# A minibinder against a SnoaL-like protein from Pedobacter

The target was a SnoaL-like protein from Pedobacter.

Target sequence: MKKTQTLLGAVLILGSLTIPTAHLNAQTQIQTKNAAVTPVSVMDKAVYKHFEVLNISSSERRLSEMGKIYSSDFHIVDTFFEHFTCKDFNNAVNEIHKKFPGQNFTLVEVKTLNNVARATWKLGDALNGENIFLFKDGKITDIIAFVSVNK

Starting binder sequence: MRIPEPLREAIEEVRRLLEEVDAPNGRRLLRALERFLRRASERGIKVELVRRDGEASIRLYQPRSGSSDRPSPSDPIIAEIKLDDFKRFLRR

Predicted structure:
């Protein structure tokens, strides 16, 4: 009990890993506080980036940008489709651009909390939707989306 | 590994809907929803099946208080998945 070997022992006892940045200067504390707040800020930026990426017209450039925000085990499902890879999702986005030419995804509202985000969005005047995002290690790992056709 | 009871209840309702839906795309989407809920729970999100005014929905809560698997009144609701709206899309 007095020795918490599982978690603290690995970090505190190893010496070589020993909080060397913490022992080196006070900047470590400031960086640690920024890191603790950054997960929420990082998630917000990732959700905004998700919609910016969907609006990229170049398929090749869009796929490259997807790799920056989605995890390697990325999975998305929506009312109509399911995709297990960035490449397959990118192909689906190509079809969306063909079906709704000149229309852009617009983020309406976003709320992020503890590795989850909820966002509402529109595709021009044609579609609206609500997405729930799961995060791990600062990357989007899962999206479930509920899409409605505007009347 | 024990599955939190509220998660099990939500998954059972999704599986019950899966048995009712005849369309292959609907079954795929319901299986994906089950996967999604399990992964959310693994990340510490509380999942609860809620019935209100005869409509069923699944809520995701931020765990702020206690170690209980069930959401408390102080746990913020992050998201809500309305199963009736989901079913309407599946039957198209």
């Amino acid at each position: 009990m007095k020795k918490t070997q599982t978690l603290l022992g690995a970090v505190l006892i190893l010496g070589s890993l020993t909080i060397p940045t913490a022992h080196l200067n006070a900047q470590t504390q400031i960086q640690t506080k920024n890191a603790a707040v950054t997960p929420v800020s990082v998630m917000d930026k990732a959700v905004y980036k998700h919609f910016e990426v969907l609006n990229i017209s170049s398929s090749e450039r869009r796929l490259s940008e997807m790799g920056k925000i989605y995890s390697s085990d990325f999975h998305i499902v929506d009312t109509f489709f399911e995709h297990f890879t960035c490449k397959d999702f990118n192909n689906a986005v190509n079809e969306i651009h063909k079906k709704f030419p000149g229309q852009n995804f617009t983020l309406v509202e976003v709320k992020t909390l503890n590795n989850v985000a909820r966002a509402t969005w529109k595709l021009g005047d044609a579609l609206n939707g609500e997405n729930i995002f799961l995060f791990k290690d600062g990357k989007i790992t899962d999206i479930i989306a509920f899409v409605s056709v505007n009347k | 590994m024990r599955i939190p009871e509220p998660l099990r209840e939500a998954i059972e309702e999704v599986r019950r809907l899966l048995e009712e839906v005849d369309a292959p795309n609907g079954r795929r989407l319901l299986r994906a929803l089950e996967r999604f809920l399990r992964r959310a729970s693994e990340r510490g999100i509380k999942v609860e099946l809620v019935r209100r005014d005869g409509e069923a929905s699944i809520r995701l809560y931020q765990p702020r208080s206690g170690s209980s698997d069930r959401p408390s009144p102080s746990d913020p609701i992050i998201a809500e998945i309305k199963l009736d709206d989901f079913k309407r899309f599946l039957r198209r």

All structures and binding outcomes here were predicted by computation, and none was measured.

## The end of binder helix 3

In the first step, the binder replacement Phe89Leu was predicted to bind about as well as its parent, the starting design. Phe89, in helix 3, had rested against target Thr79, which the smaller leucine only grazed, and the binder shifted. The ring appeared dispensable, but with nothing gained, Phe89 stayed.

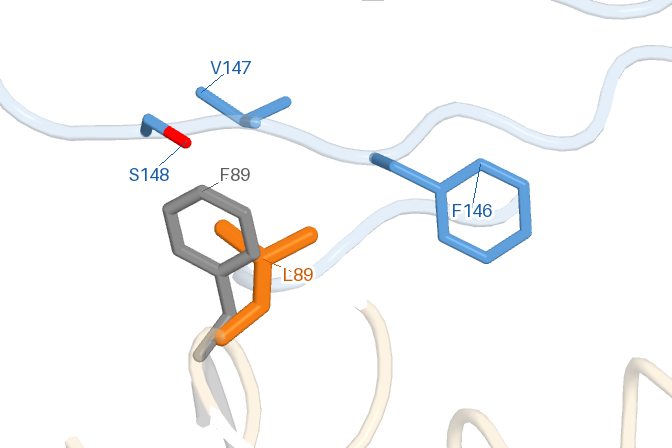
Phe89Leu near target Phe146, Val147 and Ser148, with the parent laid onto the new pose (old side chain gray, new one orange, target residues blue). Dashes in these pictures mark polar contacts in a single prediction; some don't hold up in repeat predictions, and the text doesn't count them.

Phe89Tyr, modelled against the target, showed no clear change in affinity. Tyrosine kept the contact with target Thr79, although the pose moved again. This position seemed to accept several large side chains without much preference, and the parent was retained.

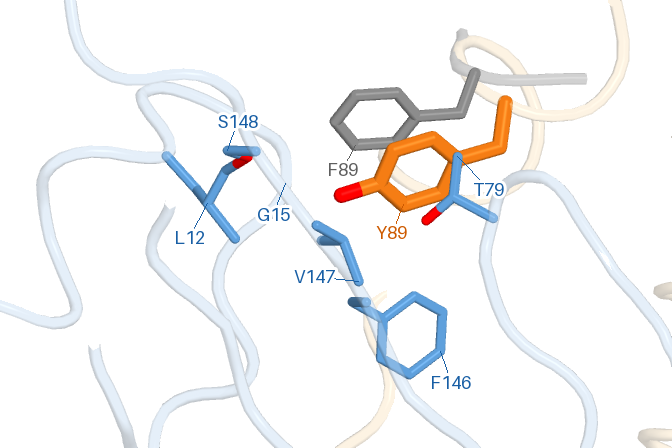
Phe89Tyr near target Thr79, Phe146 and Ser148, with the parent laid onto the new pose.

## Binder helix 2 and the target's strands

Against the parent, Phe36Glu + Gln62Glu + Phe86Leu lost heavily on predicted binding and was dropped. The variant could not be placed reliably on the target. In the parent, Phe36 of helix 2 lay against target Ile132, Leu134, Asp142 and Ile144, loop residue Gln62 met target Leu113 and Asn114, and Phe86 of helix 3 met target Phe146. A carboxylate among hydrocarbon side chains and beside an aspartate was a plausible cause, though it was not tested alone.

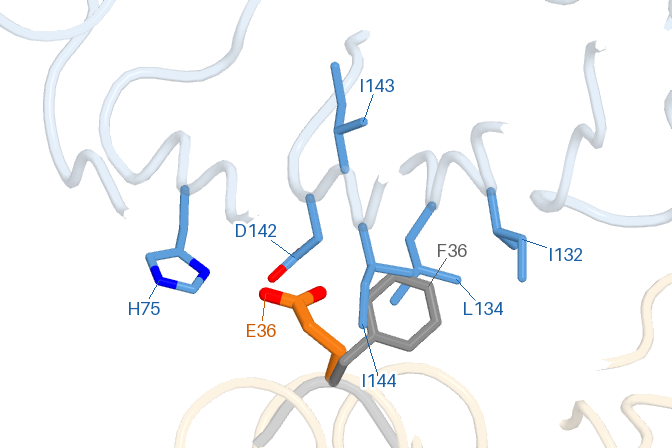
Phe36Glu laid onto the parent's pose, among target Ile132, Leu134, Asp142 and Ile144.

Ala32Gly was predicted to benefit binding, and the variant became the parent. Alanine had pressed on target Val77, whereas glycine only brushed target His75, Val77 and Glu82. The gains came a turn away on helix 2: binder Arg28 formed a hydrogen bond to the backbone of target Phe80, and binder Leu29 reached target Ile144 and Phe146. Removing one methyl group probably let the helix settle closer.

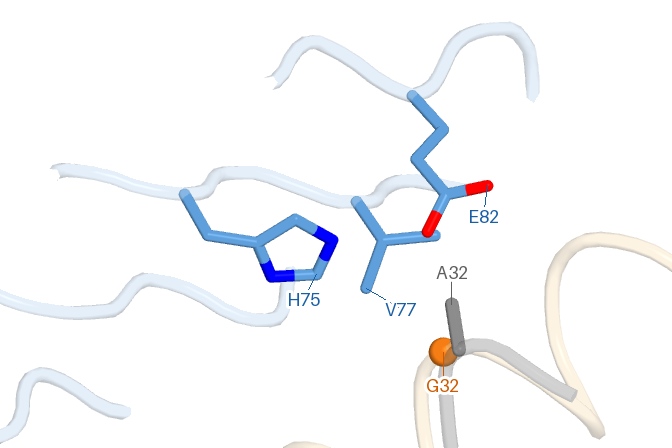
Ala32Gly beside target His75, Val77 and Glu82.

Compared with this new parent, Arg35Ile + Ala40Pro + Arg43Lys was expected to bind far worse and was not kept. Isoleucine preserved the contacts with target His75 and Phe84, but the pose shifted and proline lost alanine's contact with target Leu134. Lysine, despite its charge, reproduced none of Arg43's interactions with the target: packing with Leu134, hydrogen bonds to Thr141 and the Phe135 backbone, and a salt bridge to Asp142. Proline may have distorted helix 2, and lysine offered fewer hydrogen-bond donors than arginine.

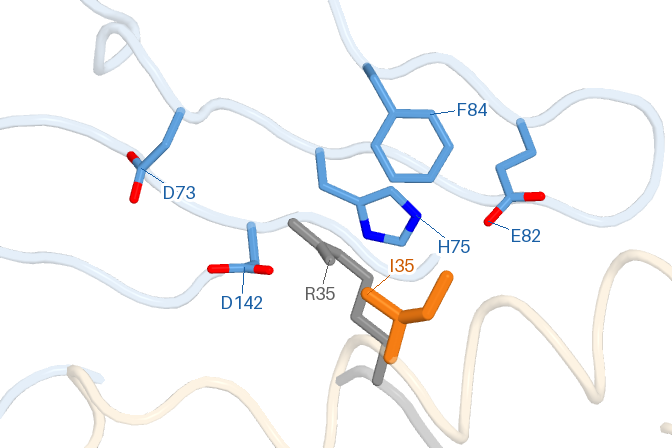
Arg35Ile near target His75, Phe84 and Asp142.

Leu29Glu + Arg35Gln + Arg43Trp brought a large loss in computed affinity and was discarded. No dependable pose emerged. Leu29 had nestled among target Val77, Asp78, Ile144 and Phe146, an unpromising place for an acid. The other replacements removed the arginines facing target His75 and Asp142, so both nonpolar and polar recognition may have suffered.

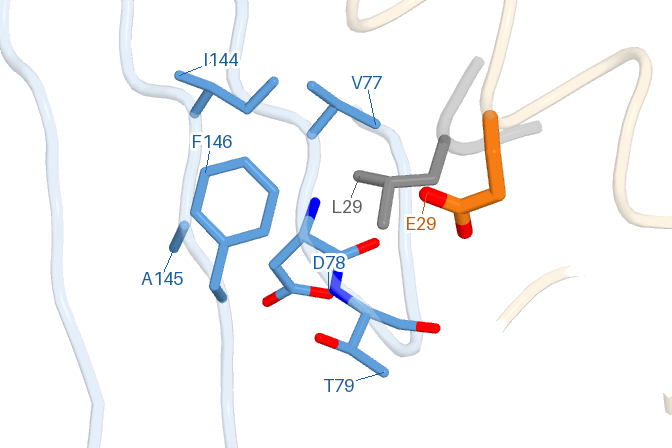
Leu29Glu laid onto the parent's pose, near target Val77, Asp78, Ile144 and Phe146.

## Binder Leu29 and the loop before strand 3

Leu29Ala + Pro76Leu + Ile77Gly was predicted to lose to the parent, which remained in place. Alanine scarcely reached target Val77 and Asp78 and no longer met target Ile144 or Phe146. The binder shifted, separating its Arg28 from target Phe81 and its Ile81 from target Ile132. In the loop, Leu76 touched target Leu113 as proline had, and position 77 still had no steady partner. The contacts pointed to the shortened residue 29, without excluding an effect of a looser loop.

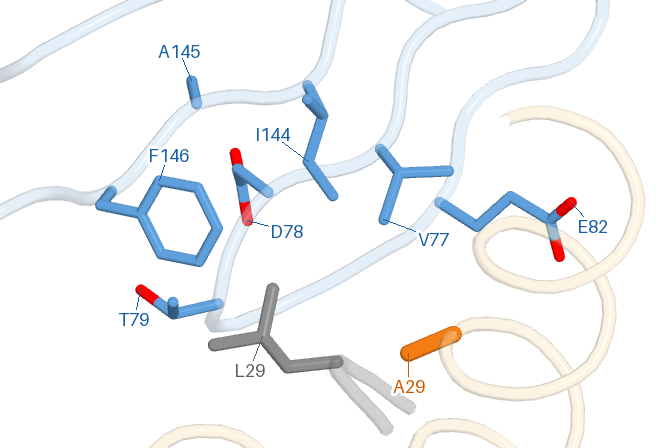
Leu29Ala facing target Val77, Asp78, Ile144 and Phe146.

Applied alone, Ile77Val was predicted to be neutral for binding and was not adopted at this step. Neither side chain made lasting contact with the target, consistent with the small effect of trimming one carbon from this loop residue.

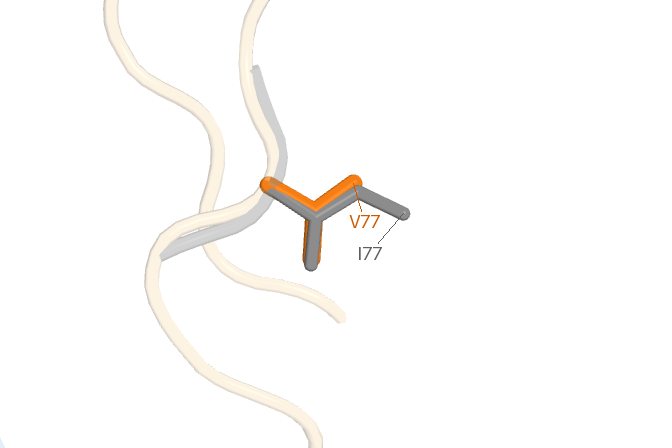
Ile77Val, with the parent laid onto the new pose and no target residue close enough to draw.

## Along the face of binder helix 2

Versus the parent, Asn25Asp + Gly32Leu + Phe36Leu was modelled as binding far worse and was rejected. It had no convincing pose. Asn25 had only skimmed target Thr79, so suspicion fell more on the leucines: one added bulk opposite target Val77, and the other replaced a ring that had spanned target Ile132, Leu134 and Asp142 through Ile144.

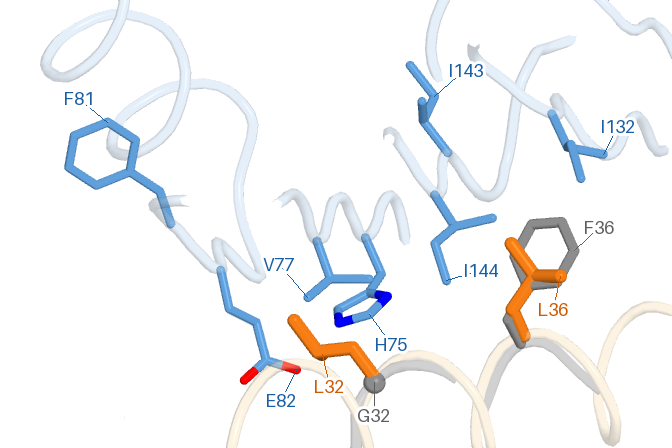
Phe36Leu and Gly32Leu laid onto the parent's pose, near target His75, Val77, Ile132 and Ile144.

Gly32Tyr gave a loss in predicted affinity, so glycine stayed. Tyrosine made contacts that glycine could not, lying against target His75, Val77 and Ile144 and hydrogen-bonding to the backbone of that histidine. Yet the pose moved, and binder Arg28 lost its bond to target Phe80. As with alanine, a side chain here apparently cost more in the seating of the helix than it earned locally.

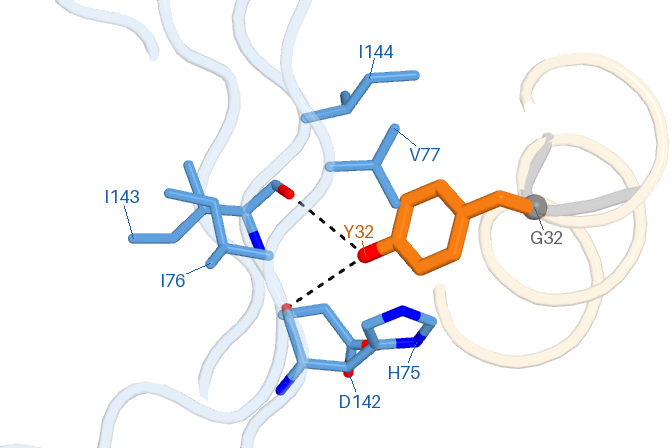
Gly32Tyr near target His75, Val77 and Ile144, with the parent laid onto the new pose.

Arg28Tyr + Gly32Ala + Arg39Glu fell far behind the parent on expected binding and was set aside. Tyrosine gave up Arg28's hydrogen bonds to the backbone of target Thr79 and Phe80. Glu39 exchanged salt bridges with target Asp73 and Asp142 for a like charge near the latter. Alanine again met target Val77, while in the shifted pose binder Leu29 and Leu33 both left target Ile144. Repulsion and poorer packing probably acted together.

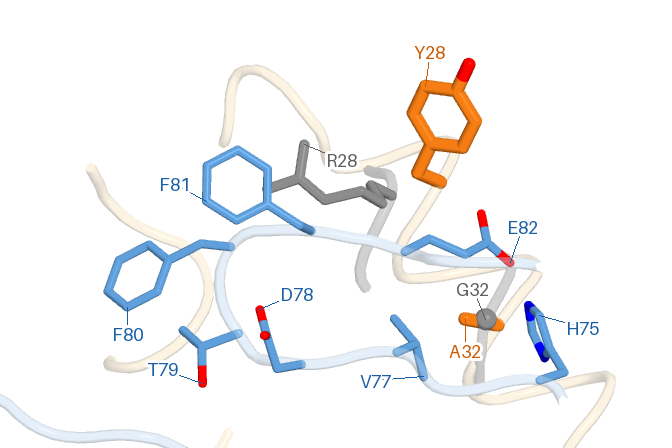
Arg28Tyr and Gly32Ala beside target Val77, Thr79, Phe80 and Glu82.

Phe36Ala + Arg39Glu + Arg43Gln was predicted to be severely detrimental, leaving the parent unchanged. No trustworthy pose was found. Judging from the old contacts, alanine would have uncovered the patch around target Ile132 and Ile144, while the other replacements removed the positive charges paired with target Asp73 and Asp142.

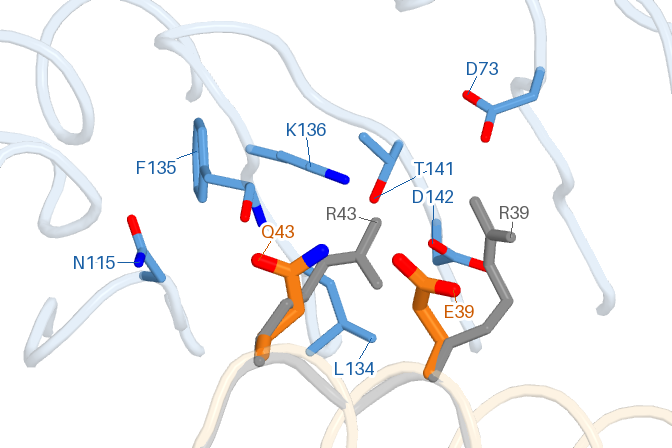
Arg43Gln and Arg39Glu laid onto the parent's pose, near target Asp73, Thr141 and Asp142.

Leu29Thr + Gly32Leu + Ala40Met was computed to bind far worse than the parent and went no further. Its position on the target was uncertain. Threonine offered less nonpolar surface to target Ile144 and Phe146, while leucine and methionine may have crowded the places where small residues had faced target Val77 and Leu134.

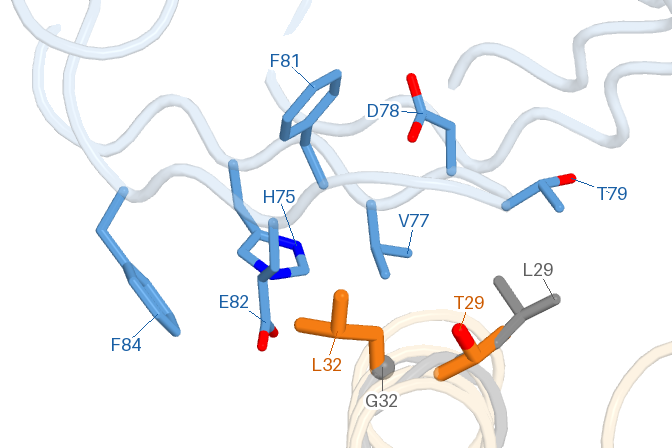
Leu29Thr and Gly32Leu laid onto the parent's pose, near target His75, Val77, Asp78 and Glu82.

## Binder helix 3 and the strand bearing target Phe146

Ile77Val + Asp84Ser + Asp85Phe produced a gain in predicted affinity, and all three replacements entered the parent. Asp85 had lacked a steady partner, but phenylalanine lay against target Phe146 and Val147. Nearby, binder Arg88 gained a hydrogen bond to target Ser148, although binder Gln62 lost touch with target Leu113. Val77 only grazed target Lys111, and position 84 remained unengaged. The added aromatic packing was the likeliest explanation, since Ile77Val alone had been neutral, but no variant isolated it.

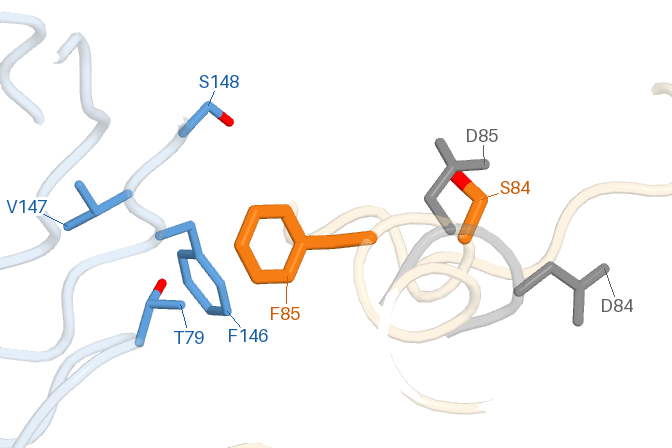
Asp85Phe and Asp84Ser near target Phe146, Val147 and Ser148.

Against this parent, Gly32Ala + Ile45Val + Phe85Asp lost by a wide margin on modelled binding and was dropped. Alanine returned to target Val77, and binder Leu29 withdrew from target Asp78, Ile144 and Phe146. Aspartate still met target Phe146 but not Val147, and the shortened loop residue 45 hardly reached target Val116. The step seemed to undo both earlier gains in packing.

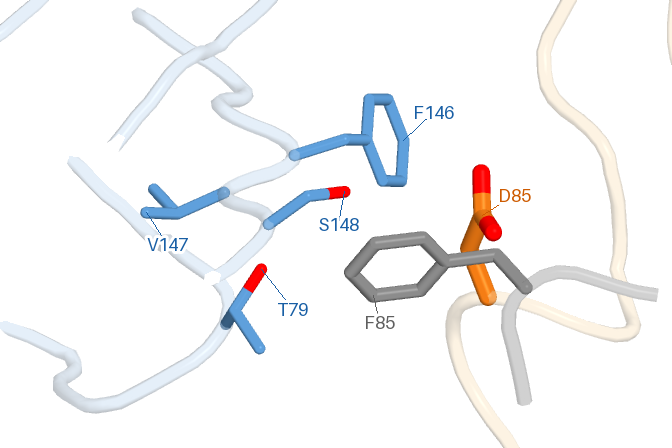
Phe85Asp opposite target Phe146 and Val147.

Ile45Val + Glu80Asp + Arg88Met was predicted to be neutral, and the parent stood. Valine this time held the contact with target Val116, while Asp80 in strand 3 gave up only a glancing contact with target Glu130. Methionine lost the hydrogen bond to target Ser148, but binder Leu60 and Gln62 gained contacts with target Ile132 and Leu113, respectively. That bond was presumably either minor or compensated.

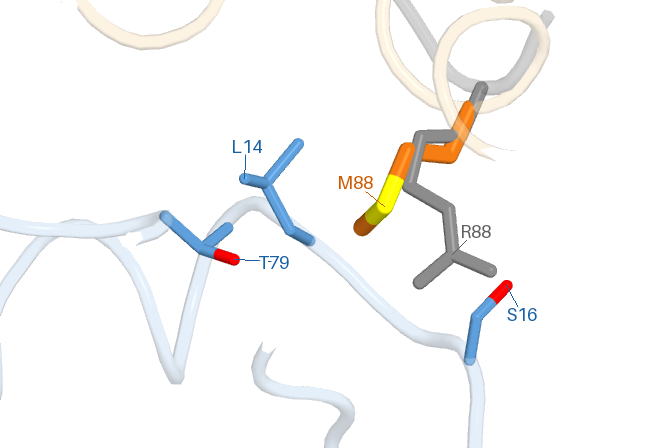
Arg88Met near target Leu14, Ser16 and Thr79, with the parent laid onto the new pose.

## The patch beneath binder Phe36

Phe36Val + Ile78Thr + Phe85Val was expected to bind far worse than the parent and was not retained. Val36 no longer reached target Ile132 or Ile143, Val85 lost target Val147, and binder Leu29 parted from target Val77, Asp78 and Ile144. Thr78 in strand 3 kept isoleucine's contacts with target Leu113 and Val116, but brought a hydroxyl to a nonpolar site. New contacts from binder Phe89 to target Phe146 and Val147 apparently could not offset the thinner hydrophobic cover.

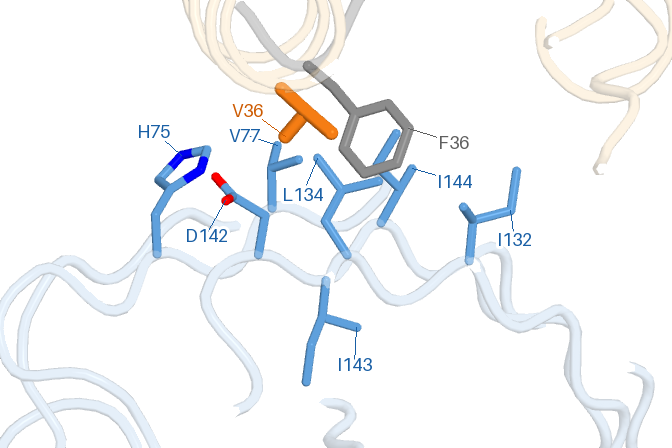
Phe36Val among target Ile132, Leu134, Ile143 and Ile144.

Leu29Ala + Phe36Met + Gln62Arg showed a loss in computed affinity, and the parent was kept. Methionine, long and nonpolar, retained all of phenylalanine's partners. Alanine, however, left target Val77, Asp78, Ile144 and Phe146 for target Thr79, and Arg62 met target Leu113 and Asn114 without glutamine's hydrogen bond to the latter. Shortening Leu29 was again a reasonable suspect, though not a proven one.

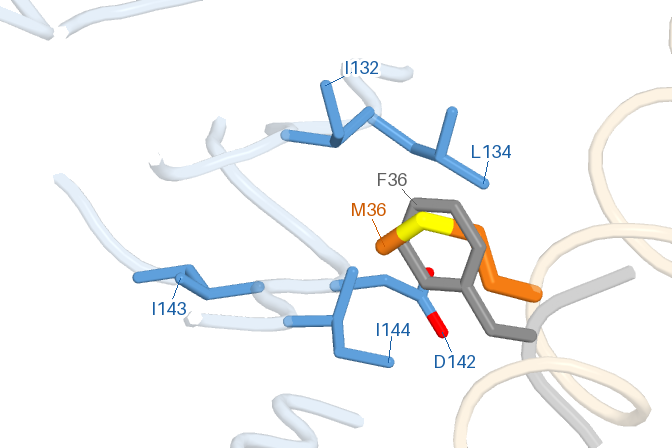
Phe36Met among target Ile132, Leu134, Asp142, Ile143 and Ile144.

## The interface as a whole

The best design carried Ala32Gly + Ile77Val + Asp84Ser + Asp85Phe. It was predicted to bind far better than the starting design, through a confidently modelled interface.

Final binder sequence: MRIPEPLREAIEEVRRLLEEVDAPNGRRLLRGLERFLRRASERGIKVELVRRDGEASIRLYQPRSGSSDRPSPSDPVIAEIKLSFFKRFLRR

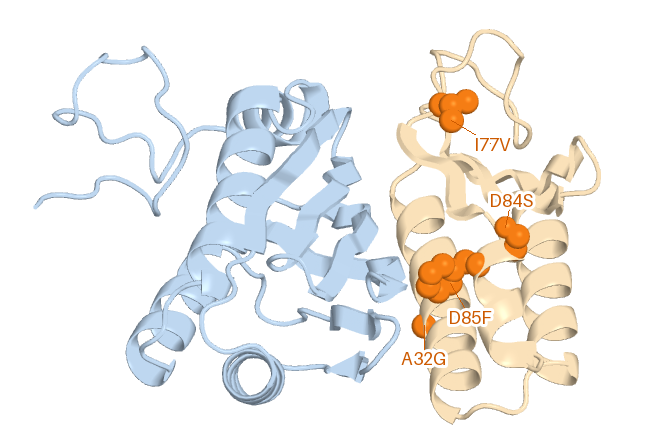
The final complex, with the target pale blue, the binder pale orange and the side chains that differ from the start as orange spheres.

The predictions favored a helix 2 seated closely on the target's strands, with large nonpolar side chains at binder positions 29 and 36 covering target Val77, Ile132, Leu134, Ile144 and Phe146. Between them, position 32 did best as glycine. The favored design also kept a small residue at 40 and arginines at 35, 39 and 43, facing target His75, Asp73 and Asp142. In helix 3, an aromatic ring at 85 extended the packing to target Val147, while binder positions 77 and 89 tolerated conservative replacements.

The predictions disfavored bulk at binder position 32, short or acidic side chains at 29, 36 and 85, proline or methionine at 40, and loss or reversal of the positive charge opposite the target's aspartates. Of these warnings, only the one for position 32 rested on single replacements; the others were inferred from combinations.